# Side-chain swaps in a minibinder against an AlpA family regulator

The target was an AlpA family transcriptional regulator from Lentibacter algarum, modelled from a sequence that may represent only one domain of the protein.

Target sequence: MSKITYIALDKVLNRVDGSKSTIYAKMGEGLFPSSIKIGDRRVVWIEHEIDAMTRAYLSCPSQEELKAIVKTLETKRLEVEVSDVR

Starting binder, 91 residues: SEEMREGLVKLYKILNYMSGSEADIFVKMLAKESGVELSDFAQKFLKDMAPDDPGDGEGLMPTPEEQEQMFKFYLANEAALEAKKNELINQ

In silico complex, binder last:
């Protein structure tokens, strides 16, 4: 059983060096994991996905490598749900 | 849509060159001049893209309807926004 921790924007910004505009722009470019809607306008991020991004940055990845990592992280969201329903 | 996503990305990057007060004044002026409707939240969201705005620490996203408003705003004002960015870069 996987446990998912959600974190708000302030914690995202503390872990990745960037501005709000940079994070939102990267999300639109597929270079950062998409947020999860929890209210009309409120969103959160999945903590382990943000931590995976900070680890990925250590290797100085290309944009294409980052897009692949993000796509993999987002695809695994669906696989966790499927695995839980056996 | 991909066009909306790309337009919004460009808009966010342009606003990152402005101070919060510049962004607030400029967005309000352009919305009035172009006649594009922006909700109060959409206007605040765009102002808060400026790097000197610490925000409230909570993640907020415009609704799909507000994203369409912001995209129409970008399309109507693209030339003015790009000109302002270039002015700020060359200061």

The site combined a helical surface, running from target Lys20 to Glu29, with a patch around Leu9 and Asp10 and a loop bearing Arg41, Arg42 and Val43. The starting binder laid helices 1 and 3 against the helical surface. Its own long loop ran alongside the target loop, and helix 4 reached target Arg41.

All structures and outcomes below came from a structure prediction model, and real binding may differ. Each mutant was made from the running best and compared with it.

## 1. p.Asn16Asp

The p.Asn16Asp mutant came out ahead in the prediction. In binder helix 1, Asn16 had rested against target Ser21 and hydrogen-bonded to it. Aspartate kept that arrangement and also bonded to target Ser19. A carboxylate is a strong hydrogen-bond acceptor, so it probably suited these serines better than the neutral amide did. This mutant became the running best.

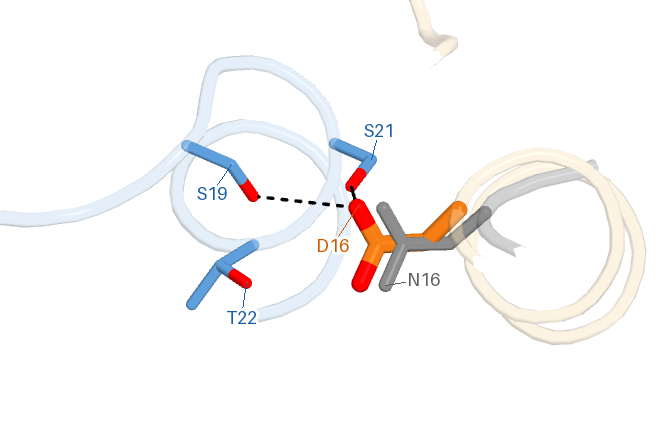
Binder p.Asn16Asp beside target Ser19, Ser21 and Thr22, with the old side chain in gray, the new one in orange and target residues in blue. Here and below, any dashes link polar atoms that lie close in one sampled model; the text goes by what most predictions agree on, which may be fewer bonds.

## 2. p.Leu60Met

With p.Leu60Met, the prediction stayed about level. Methionine at this binder loop position lay against target Arg41 and Arg42, as leucine had, and preserved the backbone hydrogen bond to target Tyr24. Either flexible nonpolar side chain seemed able to cover the arginine stems. Leu60 was retained.

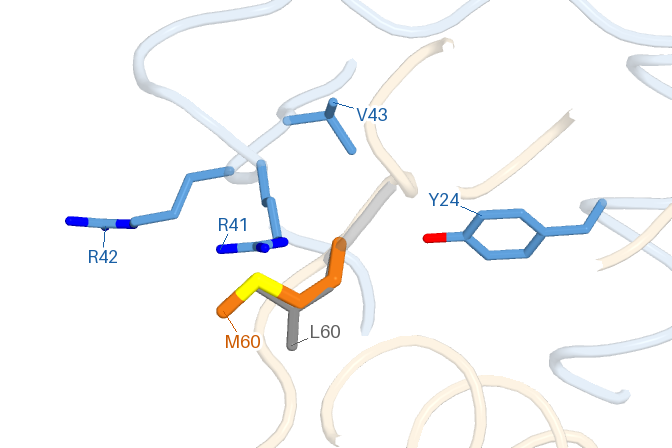
Binder p.Leu60Met among target Tyr24, Arg41, Arg42 and Val43.

## 3. p.Lys10Glu

The p.Lys10Glu swap made no appreciable difference to the prediction. Neither residue at this position in binder helix 1 touched the target consistently, which probably explained why a charge reversal was tolerated. It was not carried forward.

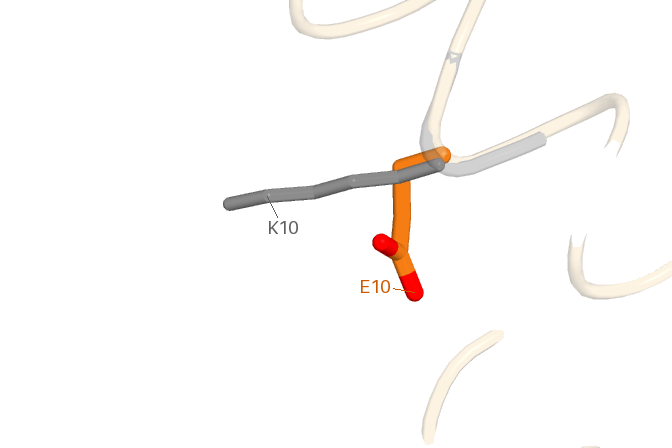
Binder p.Lys10Glu, with no target residue close enough to be drawn.

## 4. p.Tyr12Trp/p.Glu58Met/p.Leu60Lys/p.Thr63Ser

The combination p.Tyr12Trp/p.Glu58Met/p.Leu60Lys/p.Thr63Ser came out far behind, and the model could not place the binder reliably. In the running best, binder Tyr12 met target Tyr24, Glu58 formed a salt bridge with target Arg42, Leu60 covered target Arg41 and Arg42, and Thr63 grazed Arg41. Removing an acid and adding a lysine beside these arginines may have been repulsive, but no single swap could be blamed.

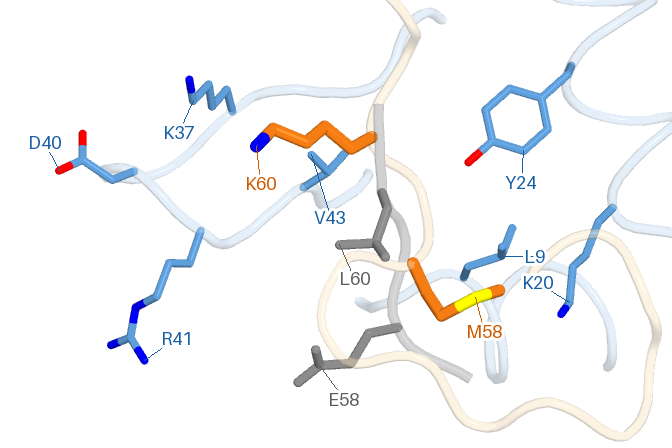
Binder p.Leu60Lys and p.Glu58Met, with nearby target residues including Tyr24, Arg41 and Val43.

## 5. p.Arg5Tyr/p.Lys13Tyr/p.Phe41Tyr/p.Met61Lys

The p.Arg5Tyr/p.Lys13Tyr/p.Phe41Tyr/p.Met61Lys mutant also fell far behind, with no dependable binding geometry. Binder Arg5 had touched target Gly28, and binder Phe41 had leaned on target Arg41. Tyrosine could not reproduce the salt bridge from binder Lys13 to target Glu29. At binder position 61, lysine replaced a methionine that lay against target Tyr24 and paired with the Arg41 backbone, bringing positive charge near a basic loop. Any of these changes could have contributed.

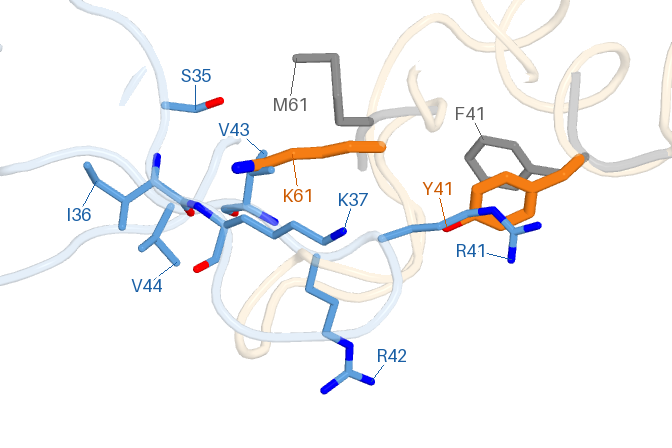
Binder p.Met61Lys and p.Phe41Tyr near target Arg41, Arg42 and Val43, with the mutant laid onto the earlier design's pose.

## 6. p.Lys13Arg/p.Phe41Met/p.Asp48Asn/p.Glu58Asp

For p.Lys13Arg/p.Phe41Met/p.Asp48Asn/p.Glu58Asp, the prediction put the mutant far behind the running best. Yet binder Arg13 still paired with target Glu29, Met41 touched target Arg41, Asn48 kept a backbone hydrogen bond to target Lys20, and Asp58 paired with target Arg42. Binder Asp53 even gained a salt bridge to that lysine. The contacts did not explain the loss, and chemically mild swaps were evidently not harmless in combination.

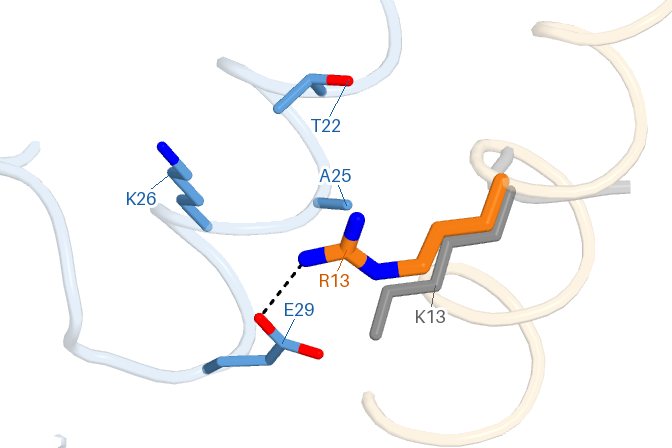
Binder p.Lys13Arg beside target Thr22, Ala25, Lys26 and Glu29.

## 7. p.Ala42Leu/p.Asp48Glu/p.Gly57Leu/p.Leu88Ile

The p.Ala42Leu/p.Asp48Glu/p.Gly57Leu/p.Leu88Ile mutant trailed by a wide margin, and its placement was uncertain. Binder Ala42 and Leu88 had made no lasting contact with the target. Binder Asp48 had a backbone hydrogen bond to target Lys20, while Gly57 bonded main chain to main chain with target Leu9 and Asp10. A leucine might have disrupted that close approach, although this mutant could not separate the swaps.

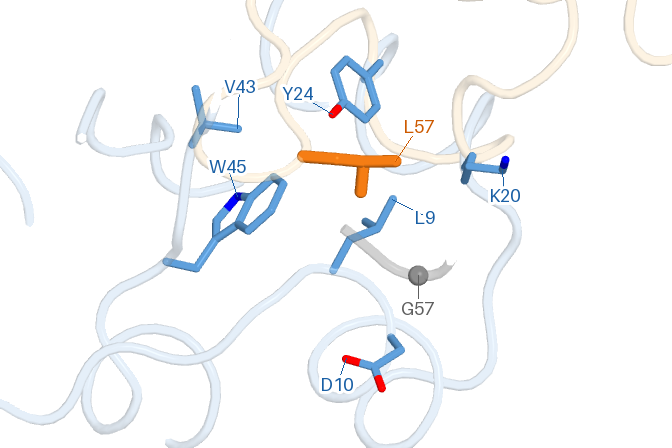
Binder p.Gly57Leu near target Leu9, Asp10 and Trp45, with the mutant laid onto the earlier design's pose.

## 8. p.Glu66Lys

On its own, p.Glu66Lys came out far behind in the prediction. Glu66, in binder helix 4, had formed a salt bridge with target Arg41. Lysine could not make that pair and presented a like charge instead, and the model no longer settled on a convincing complex. The acid therefore appeared to be an important anchor.

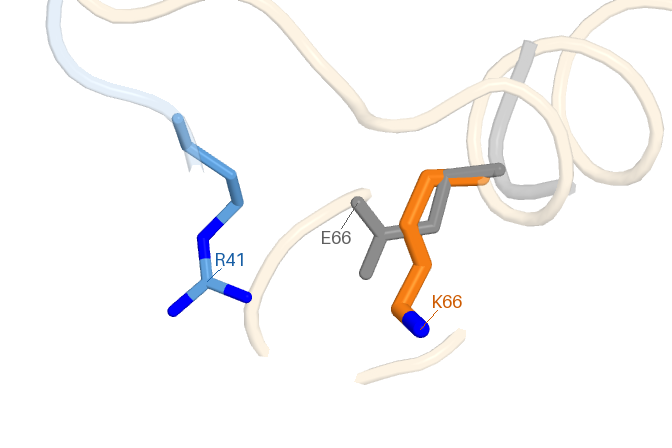
Binder p.Glu66Lys next to target Arg41.

## 9. p.Arg5Lys/p.Asp16Val/p.Gly59Ala/p.Met61Arg

Introducing p.Arg5Lys/p.Asp16Val/p.Gly59Ala/p.Met61Arg left the design far behind and without a reliable position on the target. The swap at binder Arg5, beside target Gly28, preserved charge, but valine lacked the acceptors that Asp16 offered to target Ser19 and Ser21. In the binder loop, alanine added bulk where Gly59 paired with the target Val43 backbone, and Arg61 brought positive charge near target Arg41. Their individual effects remained unresolved.

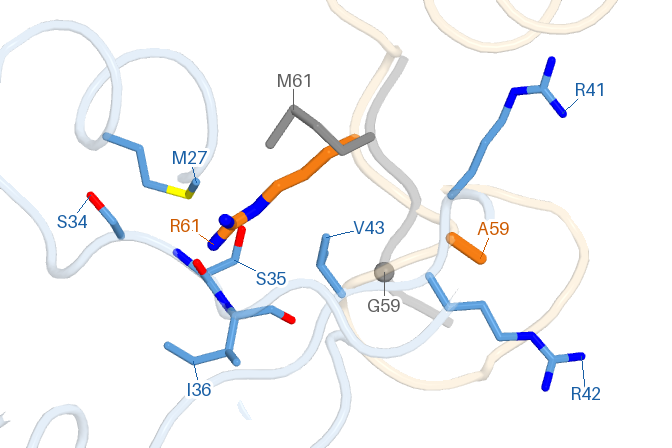
Binder p.Met61Arg and p.Gly59Ala near target Arg41, Arg42 and Val43, with the mutant laid onto the earlier design's pose.

## 10. p.Met49Ser

The prediction placed p.Met49Ser far behind. From binder helix 3, Met49 had spanned target Lys20, Ser21 and Tyr24. Serine still touched the latter two and gained a backbone hydrogen bond with Ser21, but it no longer reached Lys20. Binder Leu60 also lost its bond to target Tyr24. New contacts elsewhere, including binder Asp16 to target Thr22, did not compensate, suggesting that methionine's long nonpolar chain was needed to fill this space.

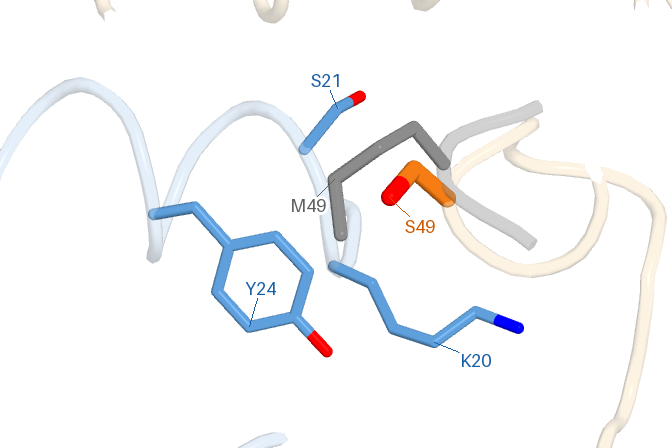
Binder p.Met49Ser against target Lys20, Ser21 and Tyr24.

## 11. p.Phe41Arg/p.Asp48Glu/p.Gly59Arg/p.Leu60Phe

The p.Phe41Arg/p.Asp48Glu/p.Gly59Arg/p.Leu60Phe mutant finished far behind, and no trustworthy arrangement emerged. Arginines replaced binder Phe41, which had touched target Arg41, and binder Gly59, which had paired with target Val43. A rigid ring replaced Leu60 over the target arginines, and the binder acid near target Lys20 was lengthened. Charge repulsion and crowding at the target loop were plausible causes, though neither was isolated.

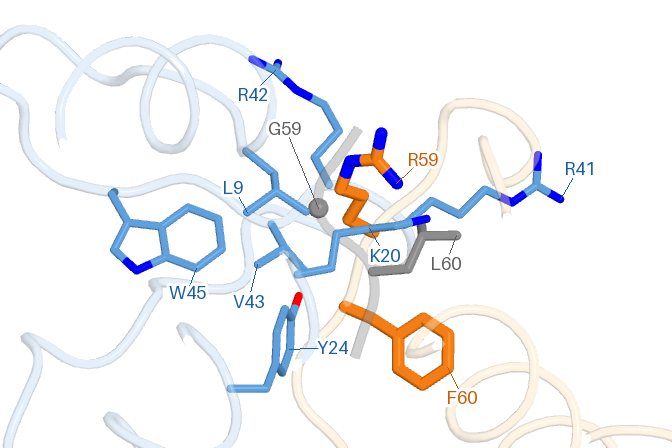
Binder p.Gly59Arg and p.Leu60Phe, with target residues including Tyr24, Arg41, Arg42 and Val43.

## 12. p.Phe45Tyr

Adding a hydroxyl through p.Phe45Tyr put the design far behind in the prediction. The ring in binder helix 3 still met target Tyr24, but the binder loop rearranged its contacts. Gly59 lost its backbone bond to target Val43 and Leu60 lost its bond to Tyr24, while Asp53 and Glu58 gained backbone bonds to target Lys20 and Leu9, respectively. The hydroxyl may have been hard to accommodate without disturbing the loop.

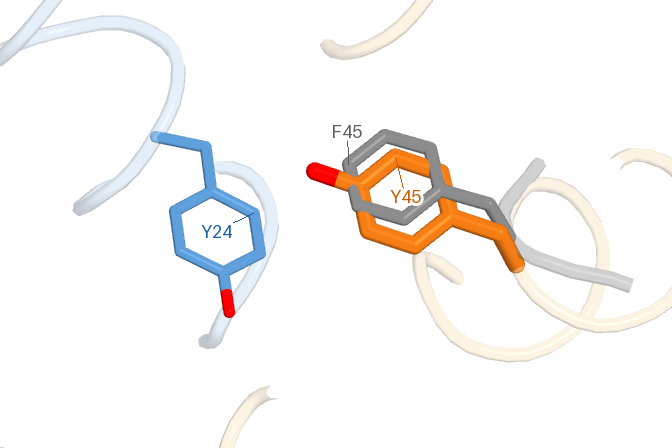
Binder p.Phe45Tyr beside target Tyr24.

## 13. p.Glu66Leu

The p.Glu66Leu mutant came out far behind and could not be positioned with confidence. Leucine removed the binder's salt bridge to target Arg41 without introducing a positive charge. Together with mutant 8, this suggested that losing the carboxylate was costly in itself, even without repulsion.

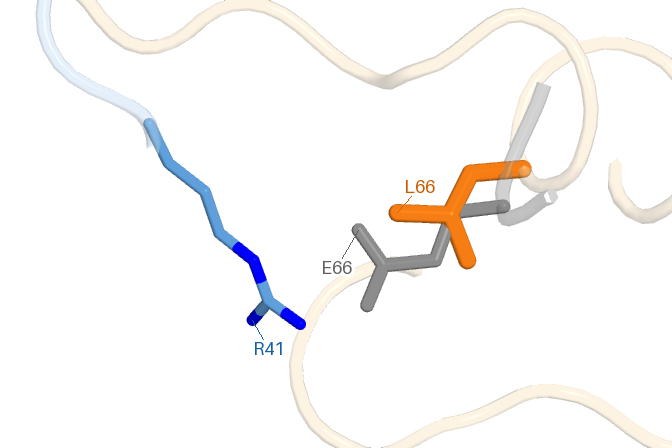
Binder p.Glu66Leu next to target Arg41.

## 14. p.Phe41Tyr

Tested alone, p.Phe41Tyr came out behind in the prediction. The tyrosine in binder helix 3 lay against target Arg41 much as phenylalanine had, and binder Tyr12 gained contact with target Ala25. These contacts offered no clear reason for the decline. The setback was smaller than for mutant 5, implying that the other swaps there had added to the loss.

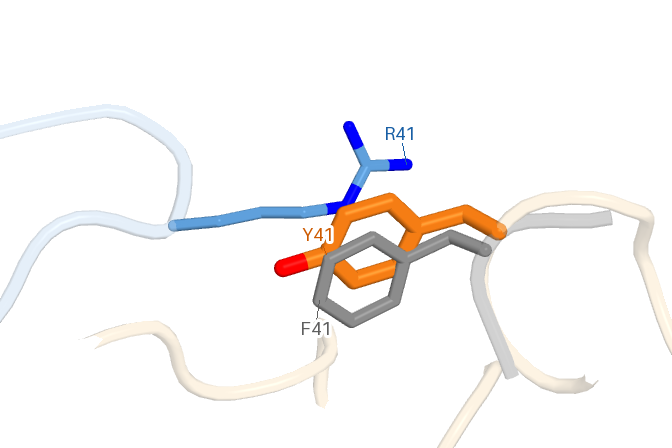
Binder p.Phe41Tyr against target Arg41.

## 15. p.Glu58Gln

With p.Glu58Gln, the design came out roughly even with the running best. The binder loop lost its salt bridge to target Arg42, and glutamine only brushed that residue and target Leu9. Binder Asp16 also lost its bond to target Ser19. Unlike the charge at binder Glu66, this one appeared dispensable, but the swap was not kept.

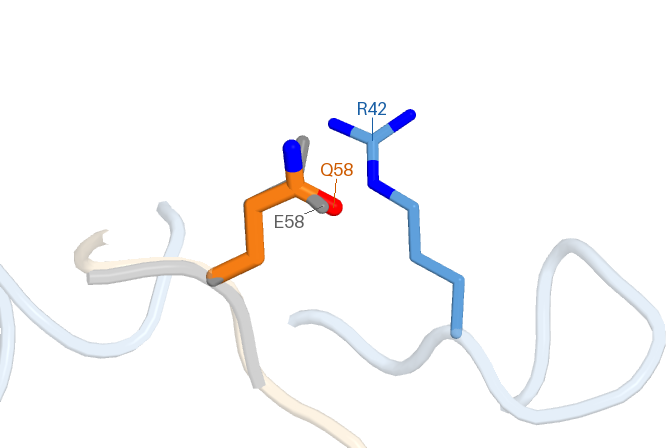
Binder p.Glu58Gln near target Arg42.

## 16. p.Asp48Glu

As a single swap, p.Asp48Glu came out ahead in the prediction. Asp48, in binder helix 3, had made a backbone hydrogen bond with target Lys20. Glutamate formed a salt bridge with that lysine instead, probably because its extra methylene gave it the reach, and binder Pro54 gained a backbone bond to the same residue. The swap had also been present in mutants 7 and 11, where its companions apparently masked any benefit. It joined Asp16 in the running best.

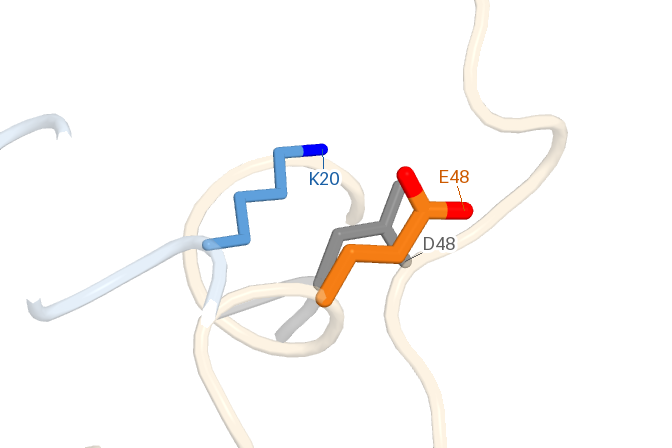
Binder p.Asp48Glu beside target Lys20.

## 17. p.Glu6Leu/p.Val9Ala/p.Ile25Asp/p.Asp53Ser

The p.Glu6Leu/p.Val9Ala/p.Ile25Asp/p.Asp53Ser mutant moved ahead of the running best. In binder helix 1, Leu6 rested against target Glu29, whereas Glu6 had made no stable contact. The smaller Ala9 still touched target Ala25 and Glu29 but no longer Gly28. Binder positions 25 and 53 had no persistent target contact before or after, and binder Met49 lost touch with target Tyr24. Replacing an acid near target Glu29 with a nonpolar group may have helped, but the gain belonged to the set. All four swaps were carried forward.

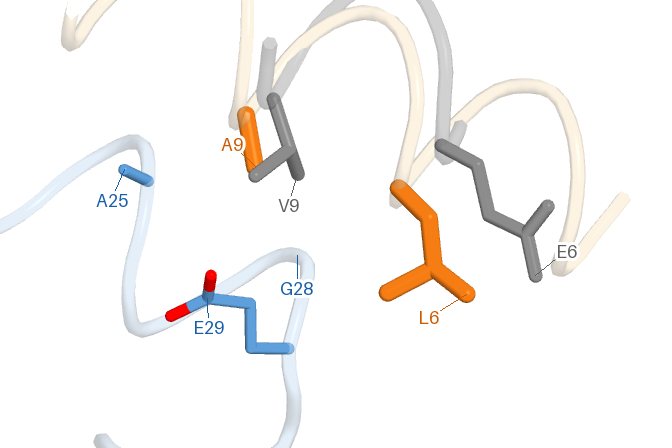
Binder p.Val9Ala and p.Glu6Leu facing target Ala25, Gly28 and Glu29.

## 18. p.Gly57Leu

By itself, p.Gly57Leu fell behind in the prediction. The backbone bonds from binder Gly57 to target Leu9 and Asp10 disappeared, and leucine found no consistent partner. Binder Glu58 left target Arg42 and approached the like-charged target Asp10, while binder Leu60 lost its bond to target Tyr24. Binder Met49 regained contact with that tyrosine, to no net benefit. Glycine probably allowed a loop shape that leucine could not adopt.

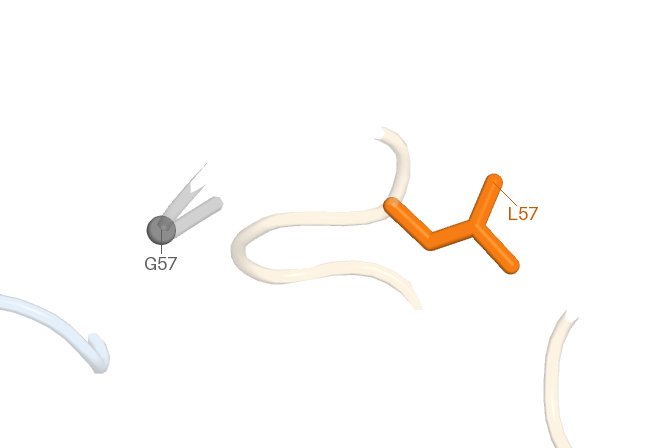
Binder p.Gly57Leu, with the old binder laid onto the new pose and no target residue close enough to be drawn.

## 19. p.Arg5His

The p.Arg5His swap left the prediction essentially unchanged. Histidine in binder helix 1 touched target Gly28 just as arginine had, suggesting that this contact did not need arginine's length or full charge. Arg5 was retained.

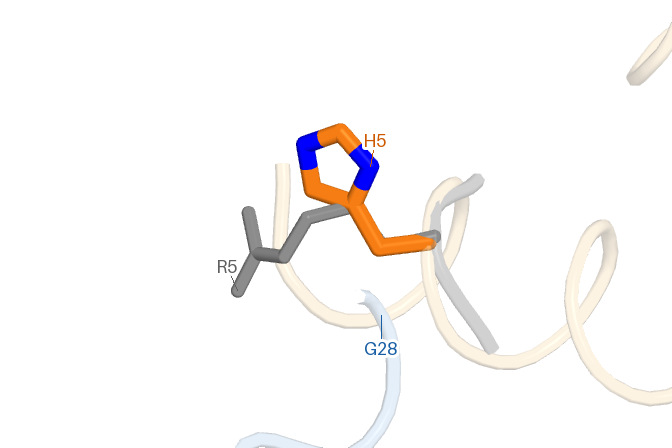
Binder p.Arg5His beside target Gly28.

## The final design and what the target favored

The overall best was mutant 17, which differed from the start by p.Glu6Leu/p.Val9Ala/p.Asn16Asp/p.Ile25Asp/p.Asp48Glu/p.Asp53Ser. It came out far ahead of the starting binder in the prediction, with a confidently modelled interface.

Final binder: SEEMRLGLAKLYKILDYMSGSEADDFVKMLAKESGVELSDFAQKFLKEMAPDSPGDGEGLMPTPEEQEQMFKFYLANEAALEAKKNELINQ

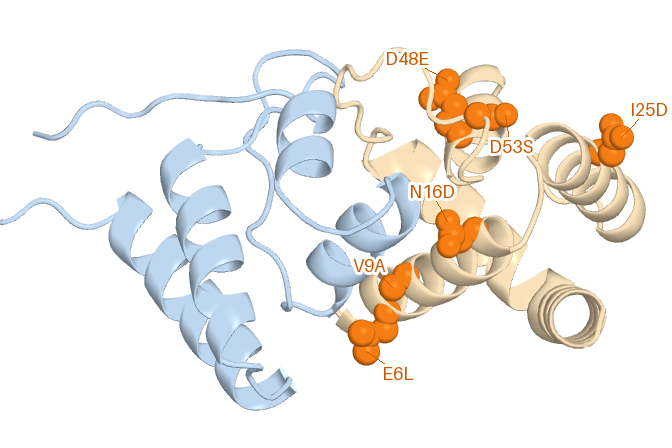
The whole final complex, with the target in pale blue, the binder in pale orange and the side chains that differ from the start as orange spheres.

The predictions favored acids at three binder positions: Glu66 opposite target Arg41, the longer Glu48 opposite target Lys20, and Asp16 beside target Ser21. The bond from Asp16 to target Ser19 was absent from the final model, so it did not appear essential. Nonpolar side chains carried the region between these anchors, with binder Met49 over target Lys20 and Ser21, Phe45 against target Tyr24 and Phe41 against target Arg41.

In the binder loop, the predictions favored preserving the backbone bonds from Gly57, Gly59 and Met61 to the target, with leucine or methionine at position 60. The bond from that position to target Tyr24 was lost in mutants 10, 12 and 18, all of which fell behind. Along binder helix 1, Leu6 and Ala9 were favored as part of a group, alongside the original Tyr12 and Lys13. Binder positions 5, 10 and 58 each tolerated the swap tested there alone.

The changes to avoid, according to the predictions, were removing the acid at binder position 66, shrinking Met49 to serine, adding a hydroxyl to either Phe41 or Phe45, and putting a bulky residue in place of Gly57. New positive charges near target Arg41 and Arg42 also appeared only in mutants that fell far behind, although most of those carried other swaps as well.